Reading a minibinder interface on an actinomycete amidohydrolase

The surface this binder covers includes a tryptophan-bearing helix near the target's N terminus, a helix presenting proline, leucine, arginine and tyrosine, and several surrounding loops. The target is an amidohydrolase family protein from Actinomycetes, and the minibinder has 94 residues. All structures and outcomes here are computed, not measured.

Target sequence: MSAYEWLRPSAKEFIGWDVDVLYGPWPRHHRDIGLAEVRARLGRSPVASALALSTRGPLYDDGEGNAETVRDLADCPELLPVGTIDVRDALTAQDRLDELAVAKVRFLRLFTTEQMAEPGFPGYRRVVSLALERGLTLLHDGDPRRFGPPLMGLGADVLFLDLHAYLLADFLLMAREEPGFRATTRMLSGPDSIERVVETVGPRHLVFGSRTPFMDISPQTLRLRYADITDDDRAAIATKNVEELLA

Starting binder: KEYKSLEAFFEENSKSKEGKEALAIIWLAIDLYLSEDTSFEGDEAFLAELGKALKKTLTKDELKEALKILNEGDRAAFAIAVAQNVIKNYQENQ

Backbone model:
Amino acid sequence: MSAYEWLRPSAKEFIGWDVDVLYGPWPRHHRDIGLAEVRARLGRSPVASALALSTRGPLYDDGEGNAETVRDLADCPELLPVGTIDVRDALTAQDRLDELAVAKVRFLRLFTTEQMAEPGFPGYRRVVSLALERGLTLLHDGDPRRFGPPLMGLGADVLFLDLHAYLLADFLLMAREEPGFRATTRMLSGPDSIERVVETVGPRHLVFGSRTPFMDISPQTLRLRYADITDDDRAAIATKNVEELLA
Amino acid sequence: KEYKSLEAFFEENSKSKEGKEALAIIWLAIDLYLSEDTSFEGDEAFLAELGKALKKTLTKDELKEALKILNEGDRAAFAIAVAQNVIKNYQENQ
């Protein structure tokens, strides 16, 4: 049995939605991982559908990247397009957000780290304000301790993509006040991290998001599959919480 | 006992405190060393906890062998070596 076969979990489907998927080139990677390969990796996994976007947006131009994402995913029934906005180009963000609305894009992925954005920057705050006015759900990179507090009290739907097990207490404090704050399970690698969220604030605050193709999806699927939670709570995290956002 | 897969170990051991602790170390090794996105991992505290856990869990020879594999660039083989040695040591303490 090969090393990859020993690590690989069953492909039996149980995850309705993966919210954190990228395709295209990315800094510090040795080669581009295009859409076809990303689809193949998801197809070998327990994941049924995903939210995805091209890296062309954050690496080149948000409008061009959004157009590419919408075009590329039009023939991929298991994938839904995610938009992005470069927060450094905030003066004209309305036009680009309106184009996303025409394309019926429901999710906006931010790349604050790559754009060196801070929560207090006027450009960041303008983009976020405009996105929330339009009912977009934010897929938010970066430290929730930094980016969570300014989003509290706004009725925002936010999927924090970079919640780390070491940050869990601060996330839980915010989640008690914000029914719309959710986090992916990707970095909840502590022995009872998923269970602790479910016990403290409930399963509604978690979704599945893998960062495929840049992280291996396999251990993340096993962590959710075998978490000591009810089947209903597992289904909420794996599927139903995202379905609610799509309704 | 030898497990046919990592998932087989999970099926038997994910409920106990000791099993969950072993799995957490395995996940740290897999997540950290398979990640290629630098924005994902710049947390020195996280890396220090992984290093500390590996030193407590693996023998010096097991750690040396795992690091040799990592230095050769085979991240999946590294994750396998860590996982299998953690499982072995977990079983020996049961």

Each mutant is made from, and compared with, the best design so far, called the reference. Substitutions are always in the binder.

1. Q: What does E49K, a charge reversal in helix 3, do? A: Predicted binding is unchanged, and the start remains the reference. Neither glutamate nor lysine holds a steady contact with the target, which probably explains the indifference to charge.

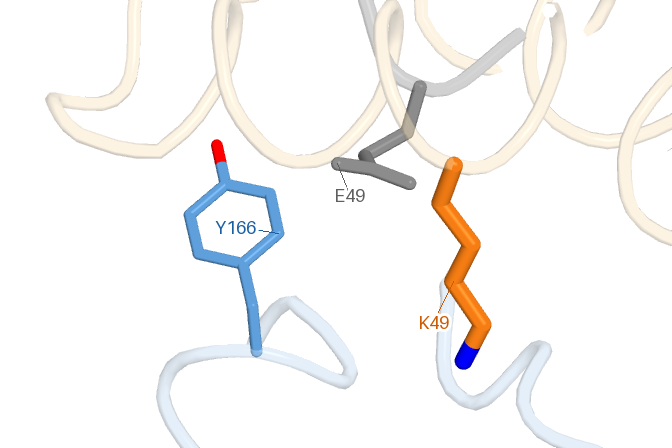
E49K near target Tyr166, with the old side chain gray, the new one orange and the target blue. Throughout, dashed lines are the polar contacts of just the one model drawn; the discussion ignores those that don't recur across predictions.

2. Q: What if E36Q neutralizes a loop glutamate? A: The substitution is predicted to be harmless, but is not kept. Binder Glu36 hydrogen-bonds to target His29 and the backbone of target Phe214, whereas glutamine finds no lasting partner. Those bonds apparently contribute little.

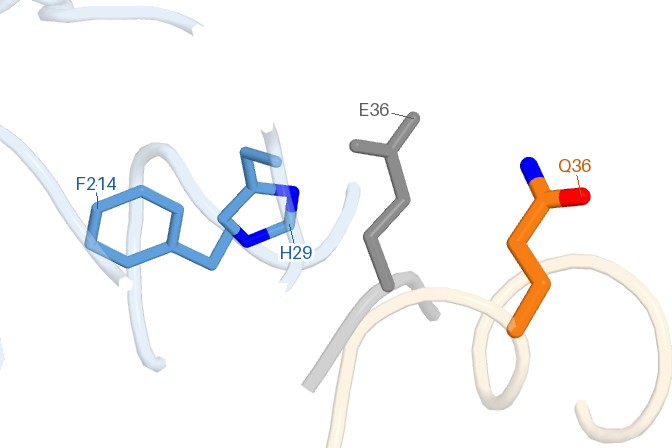
E36Q with target His29 and Phe214.

3. Q: How does L6K in helix 1 fare? A: Computed binding goes down sharply, so leucine stays. Binder Leu6 nestles against target Trp6, Leu7 and Leu222 and shares a backbone hydrogen bond with that tryptophan. The mutant cannot be placed reliably, so its contacts are unknown, but burying a charge among these nonpolar groups is likely costly.

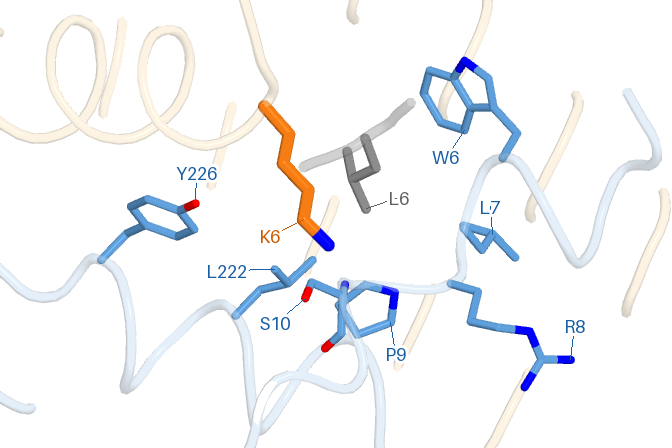
L6K laid onto the reference pose, with target residues including Trp6, Leu7 and Leu222.

4. Q: What follows when F10A removes a ring from helix 1? A: A predicted gain, making this mutant the reference. Phenylalanine touches target Leu222 and Tyr226, while alanine reaches only Tyr226. Elsewhere, binder Glu21 meets target Pro191 and binder Asp37 meets target Phe214. Less bulk may let the binder settle more comfortably.

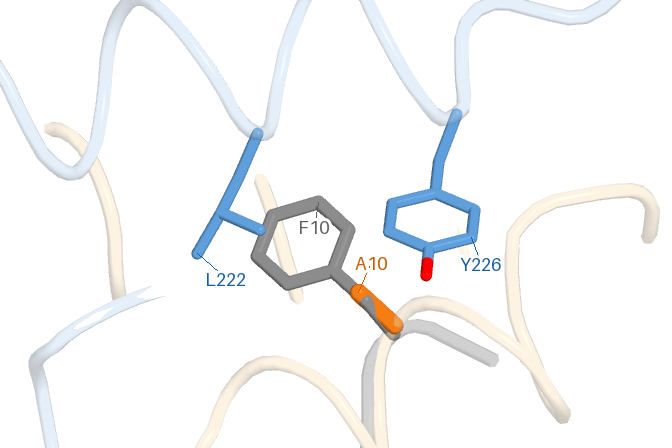
F10A with target Leu222 and Tyr226.

5. Q: Does W27Y, an aromatic exchange in helix 2, matter? A: Predicted binding is improved, and tyrosine is carried forward. Both rings lie against target Pro219, Leu222 and Arg223, and binder Phe46 now reaches target Met187. With the same partners at position 27, the smaller side chain may simply fit better.

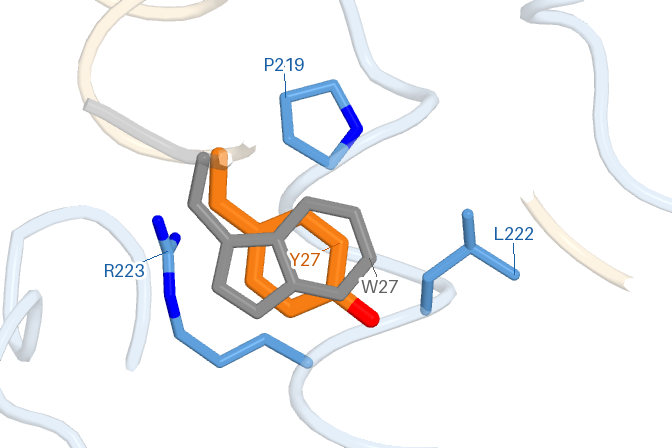
W27Y with target Pro219, Leu222 and Arg223.

6. Q: What about I80L in helix 5? A: It is favored by the calculation and joins the reference. Isoleucine contacts target Ala3, Trp6 and Leu7, and leucine keeps the first two. Binder Ile30 and Phe46 pick up target Asp216 and Tyr166, respectively. Moving the side chain's branch away from the backbone may ease packing.

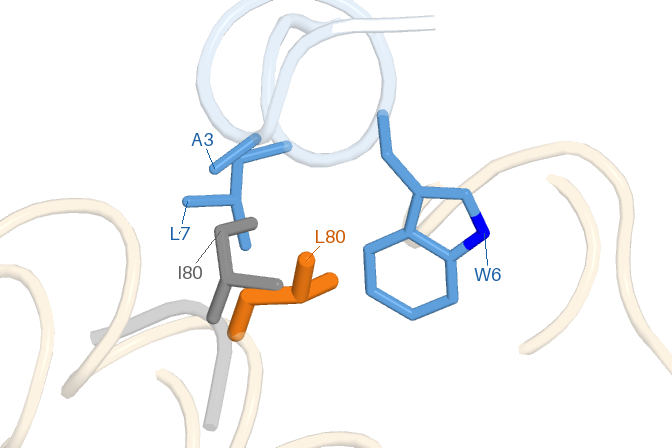
I80L with target Ala3, Trp6 and Leu7.

7. Q: How does helix 2 respond to I30M? A: Computed binding goes up, giving a new reference. Methionine retains isoleucine's contacts with target Leu7 and Pro219 and trades target Asp216 for Ser218. Its flexible chain plausibly follows this surface better, even though binder Ala83 and Ile87 lose touch with target Trp6.

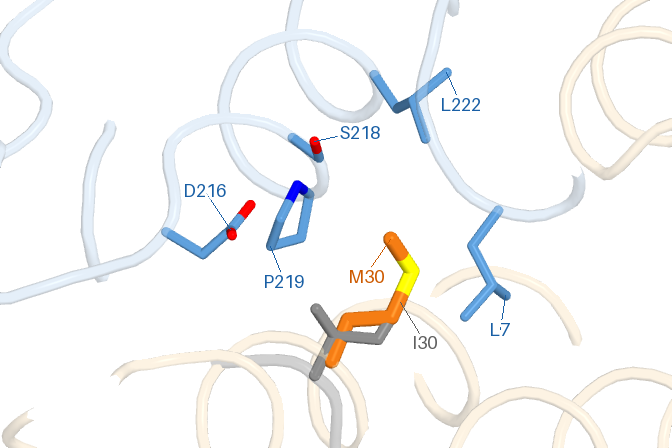
I30M with target Leu7, Asp216, Ser218, Pro219 and Leu222.

8. Q: What does methionine do in helix 5, as L80M? A: Predicted binding holds level, and leucine remains. Methionine adds target Leu7 to the existing contacts with Ala3 and Trp6, so a longer reach does not automatically bring an advantage.

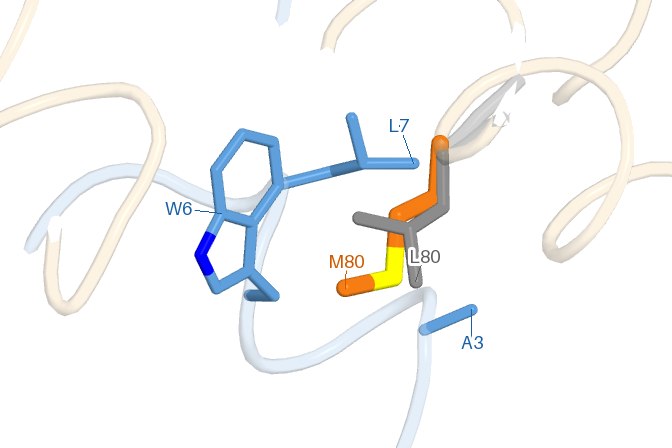
L80M with target Ala3, Trp6 and Leu7.

9. Q: How does E36Q behave in the current reference? A: It is again neutral in the calculation and is set aside. Binder Glu36 now forms salt bridges with target Arg31 and Arg41, which glutamine gives up without replacement. Surface ion pairs compete with water, which may limit their worth.

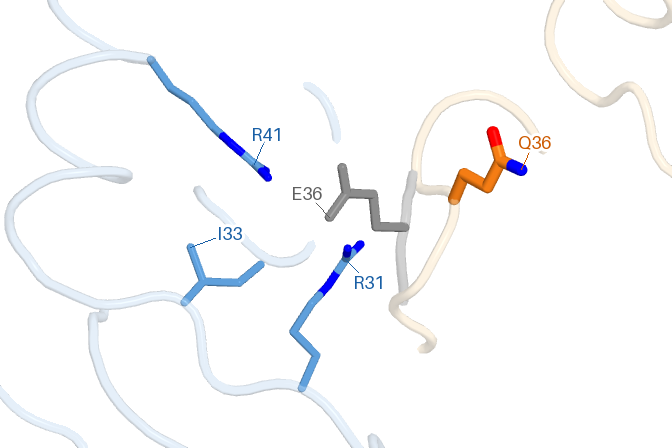
E36Q with target Arg31, Ile33 and Arg41.

10. Q: What if S39D adds a charge to the same loop? A: There is no predicted gain or loss, so serine stays. Both residues rest against target Arg28, and aspartate also forms a salt bridge with it. The cost of shedding water may offset that attraction.

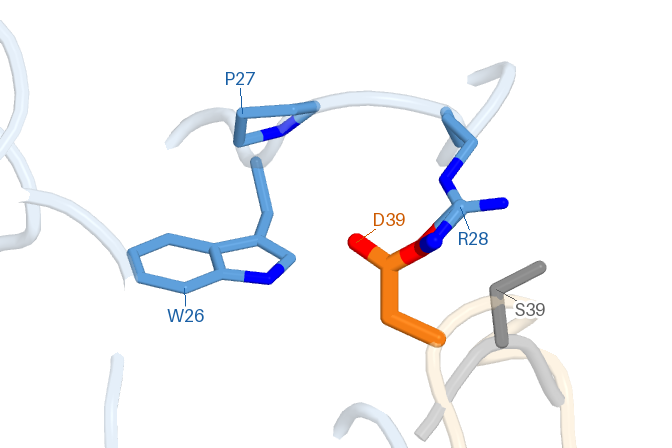
S39D with target Trp26, Pro27 and Arg28.

11. Q: What comes of placing a ring in this loop with S35Y? A: Computed binding hardly moves, and the reference stands. Tyrosine contacts target Met215, just as serine does. Changes elsewhere may cancel: binder Met30 gains target Leu222, for example, while binder Leu34 loses target Tyr4.

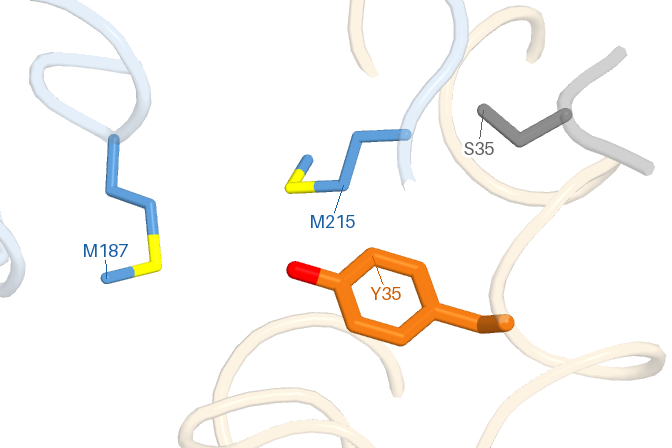
S35Y with target Met187 and Met215, the old binder laid onto the new pose.

12. Q: What happens when G42Q gives a loop glycine a side chain? A: Predicted binding is unchanged, and glycine is retained. Binder Gly42 only grazes target His164, and glutamine makes no persistent contact, suggesting a peripheral position.

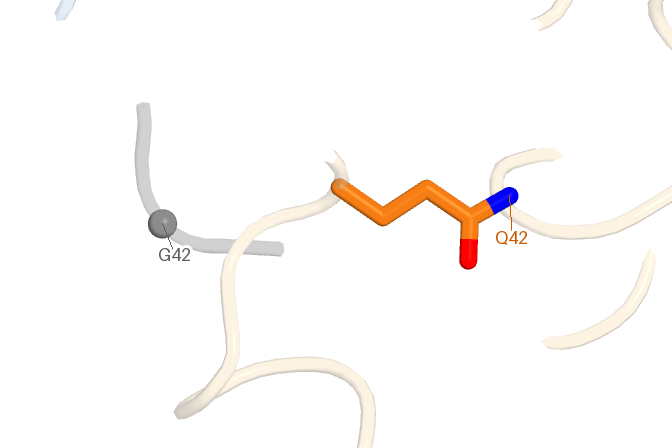
G42Q, the old binder laid onto the new pose, with no target residue near enough to draw.

13. Q: How does A24L in helix 2 turn out? A: It is predicted to be harmful, so alanine stays. Alanine sits against target Pro191, and leucine extends to Gly190 as well. However, binder Lys20 and Glu21 both lose contact with that proline, suggesting that the added bulk props them away.

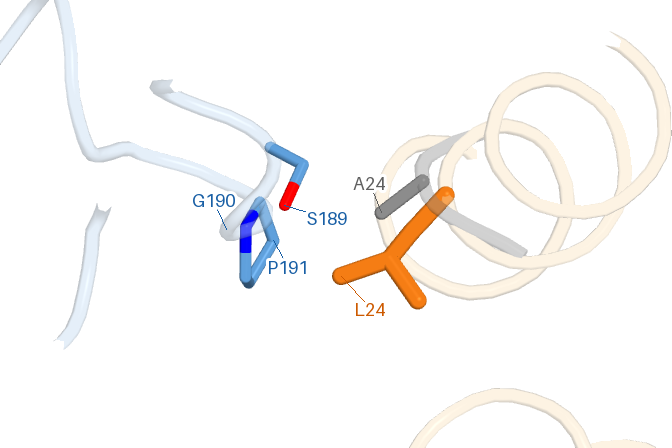
A24L with target Ser189, Gly190 and Pro191.

14. Q: What is the effect of Y27I in helix 2? A: The calculation has no clear preference, and tyrosine remains. Isoleucine keeps target Leu222 and Arg223 and adds Pro219, which tyrosine misses in this reference. A ring seems unnecessary, so the earlier predicted gain may reflect shedding tryptophan's bulk.

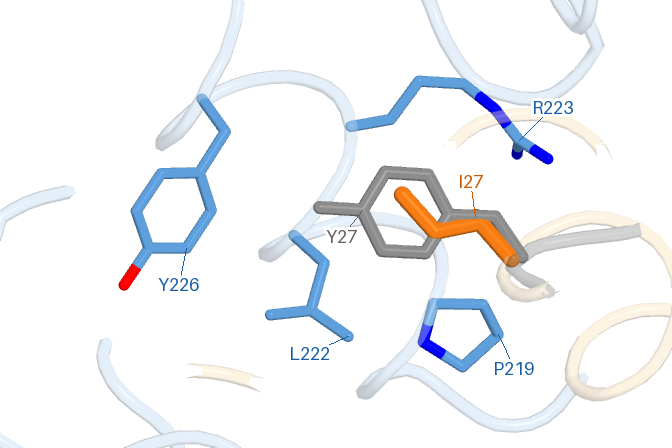
Y27I with target Pro219, Leu222, Arg223 and Tyr226.

15. Q: What does L34F+F46E, in a loop and helix 3, produce? A: Predicted binding is improved, and both substitutions enter the reference. Binder Phe34 keeps leucine's partners, target Tyr4 and Asp216, and adds Leu7 and Ser218. Binder Glu46 preserves packing with target His164 and Met187 and adds a hydrogen bond to the histidine. Binder Asp37 also gains salt bridges to target Arg31 and Arg41. Broader packing or polar pairing could be responsible, but neither substitution is tested alone.

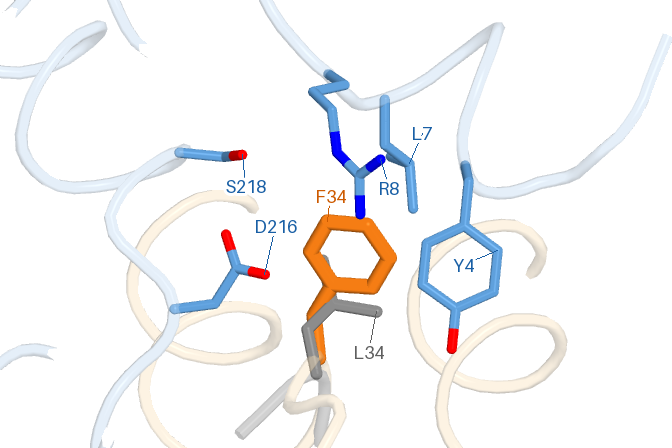
L34F with target Tyr4, Leu7, Arg8, Asp216 and Ser218.

16. Q: What about A45K+L80K, placing lysines in helices 3 and 5? A: The pair is predicted to be harmless, but is not adopted. Binder position 45 still touches target Tyr166, and position 80 still touches target Ala3, Trp6 and Leu7. Lysine's hydrocarbon stem may stand in for leucine while its charged tip stays in water.

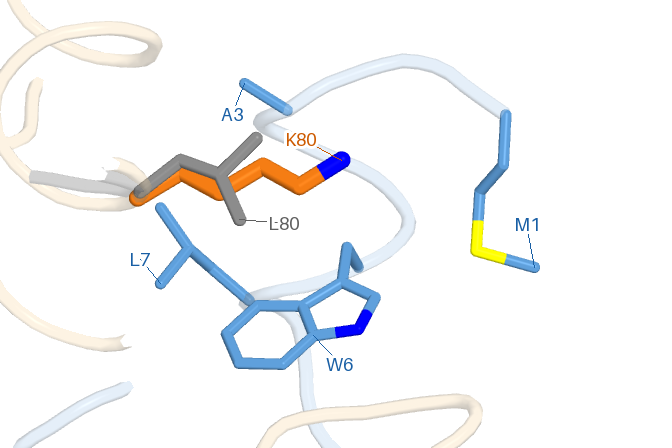
L80K with target Met1, Ala3, Trp6 and Leu7.

The best design overall is mutant 15, which carries F10A+W27Y+I30M+L34F+F46E+I80L. It shows a large predicted gain over the start, and its interface is modelled with confidence.

Final binder: KEYKSLEAFAEENSKSKEGKEALAIIYLAMDLYFSEDTSFEGDEAELAELGKALKKTLTKDELKEALKILNEGDRAAFALAVAQNVIKNYQENQ

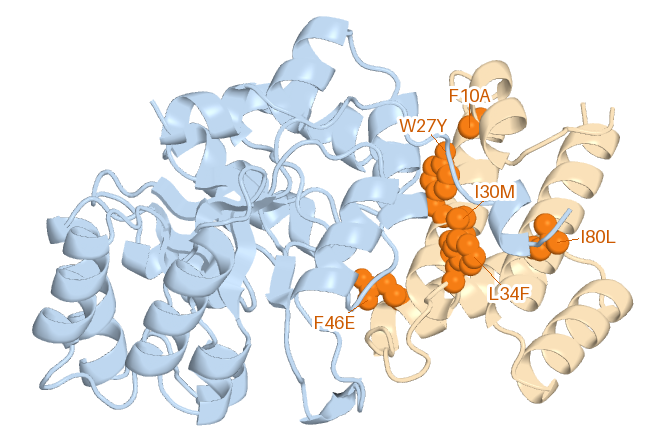
The final complex, with the target pale blue, the binder pale orange and side chains that differ from the start as orange spheres.

The predictions favor a binder that lays nonpolar side chains across target Trp6, Leu7, Pro219 and Leu222. On the binder, that means leucine at 6, tyrosine or isoleucine rather than tryptophan at 27, and methionine at 30. Position 80 appears to suit a long chain that does not branch next to the backbone. Small alanines are preferred at binder positions 10 and 24, facing target Tyr226 and Pro191, respectively. Binder Phe34 and Glu46 are favored as a pair.

Binder Glu7 and Asp31 form salt bridges with target Arg225 and Arg223, respectively, though their importance is untested. The charge changes tried at binder positions 36, 39 and 49 make little computed difference. What the predictions disfavor is extra bulk at binder positions 10, 24 and 27 and, most strongly, lysine in place of binder Leu6.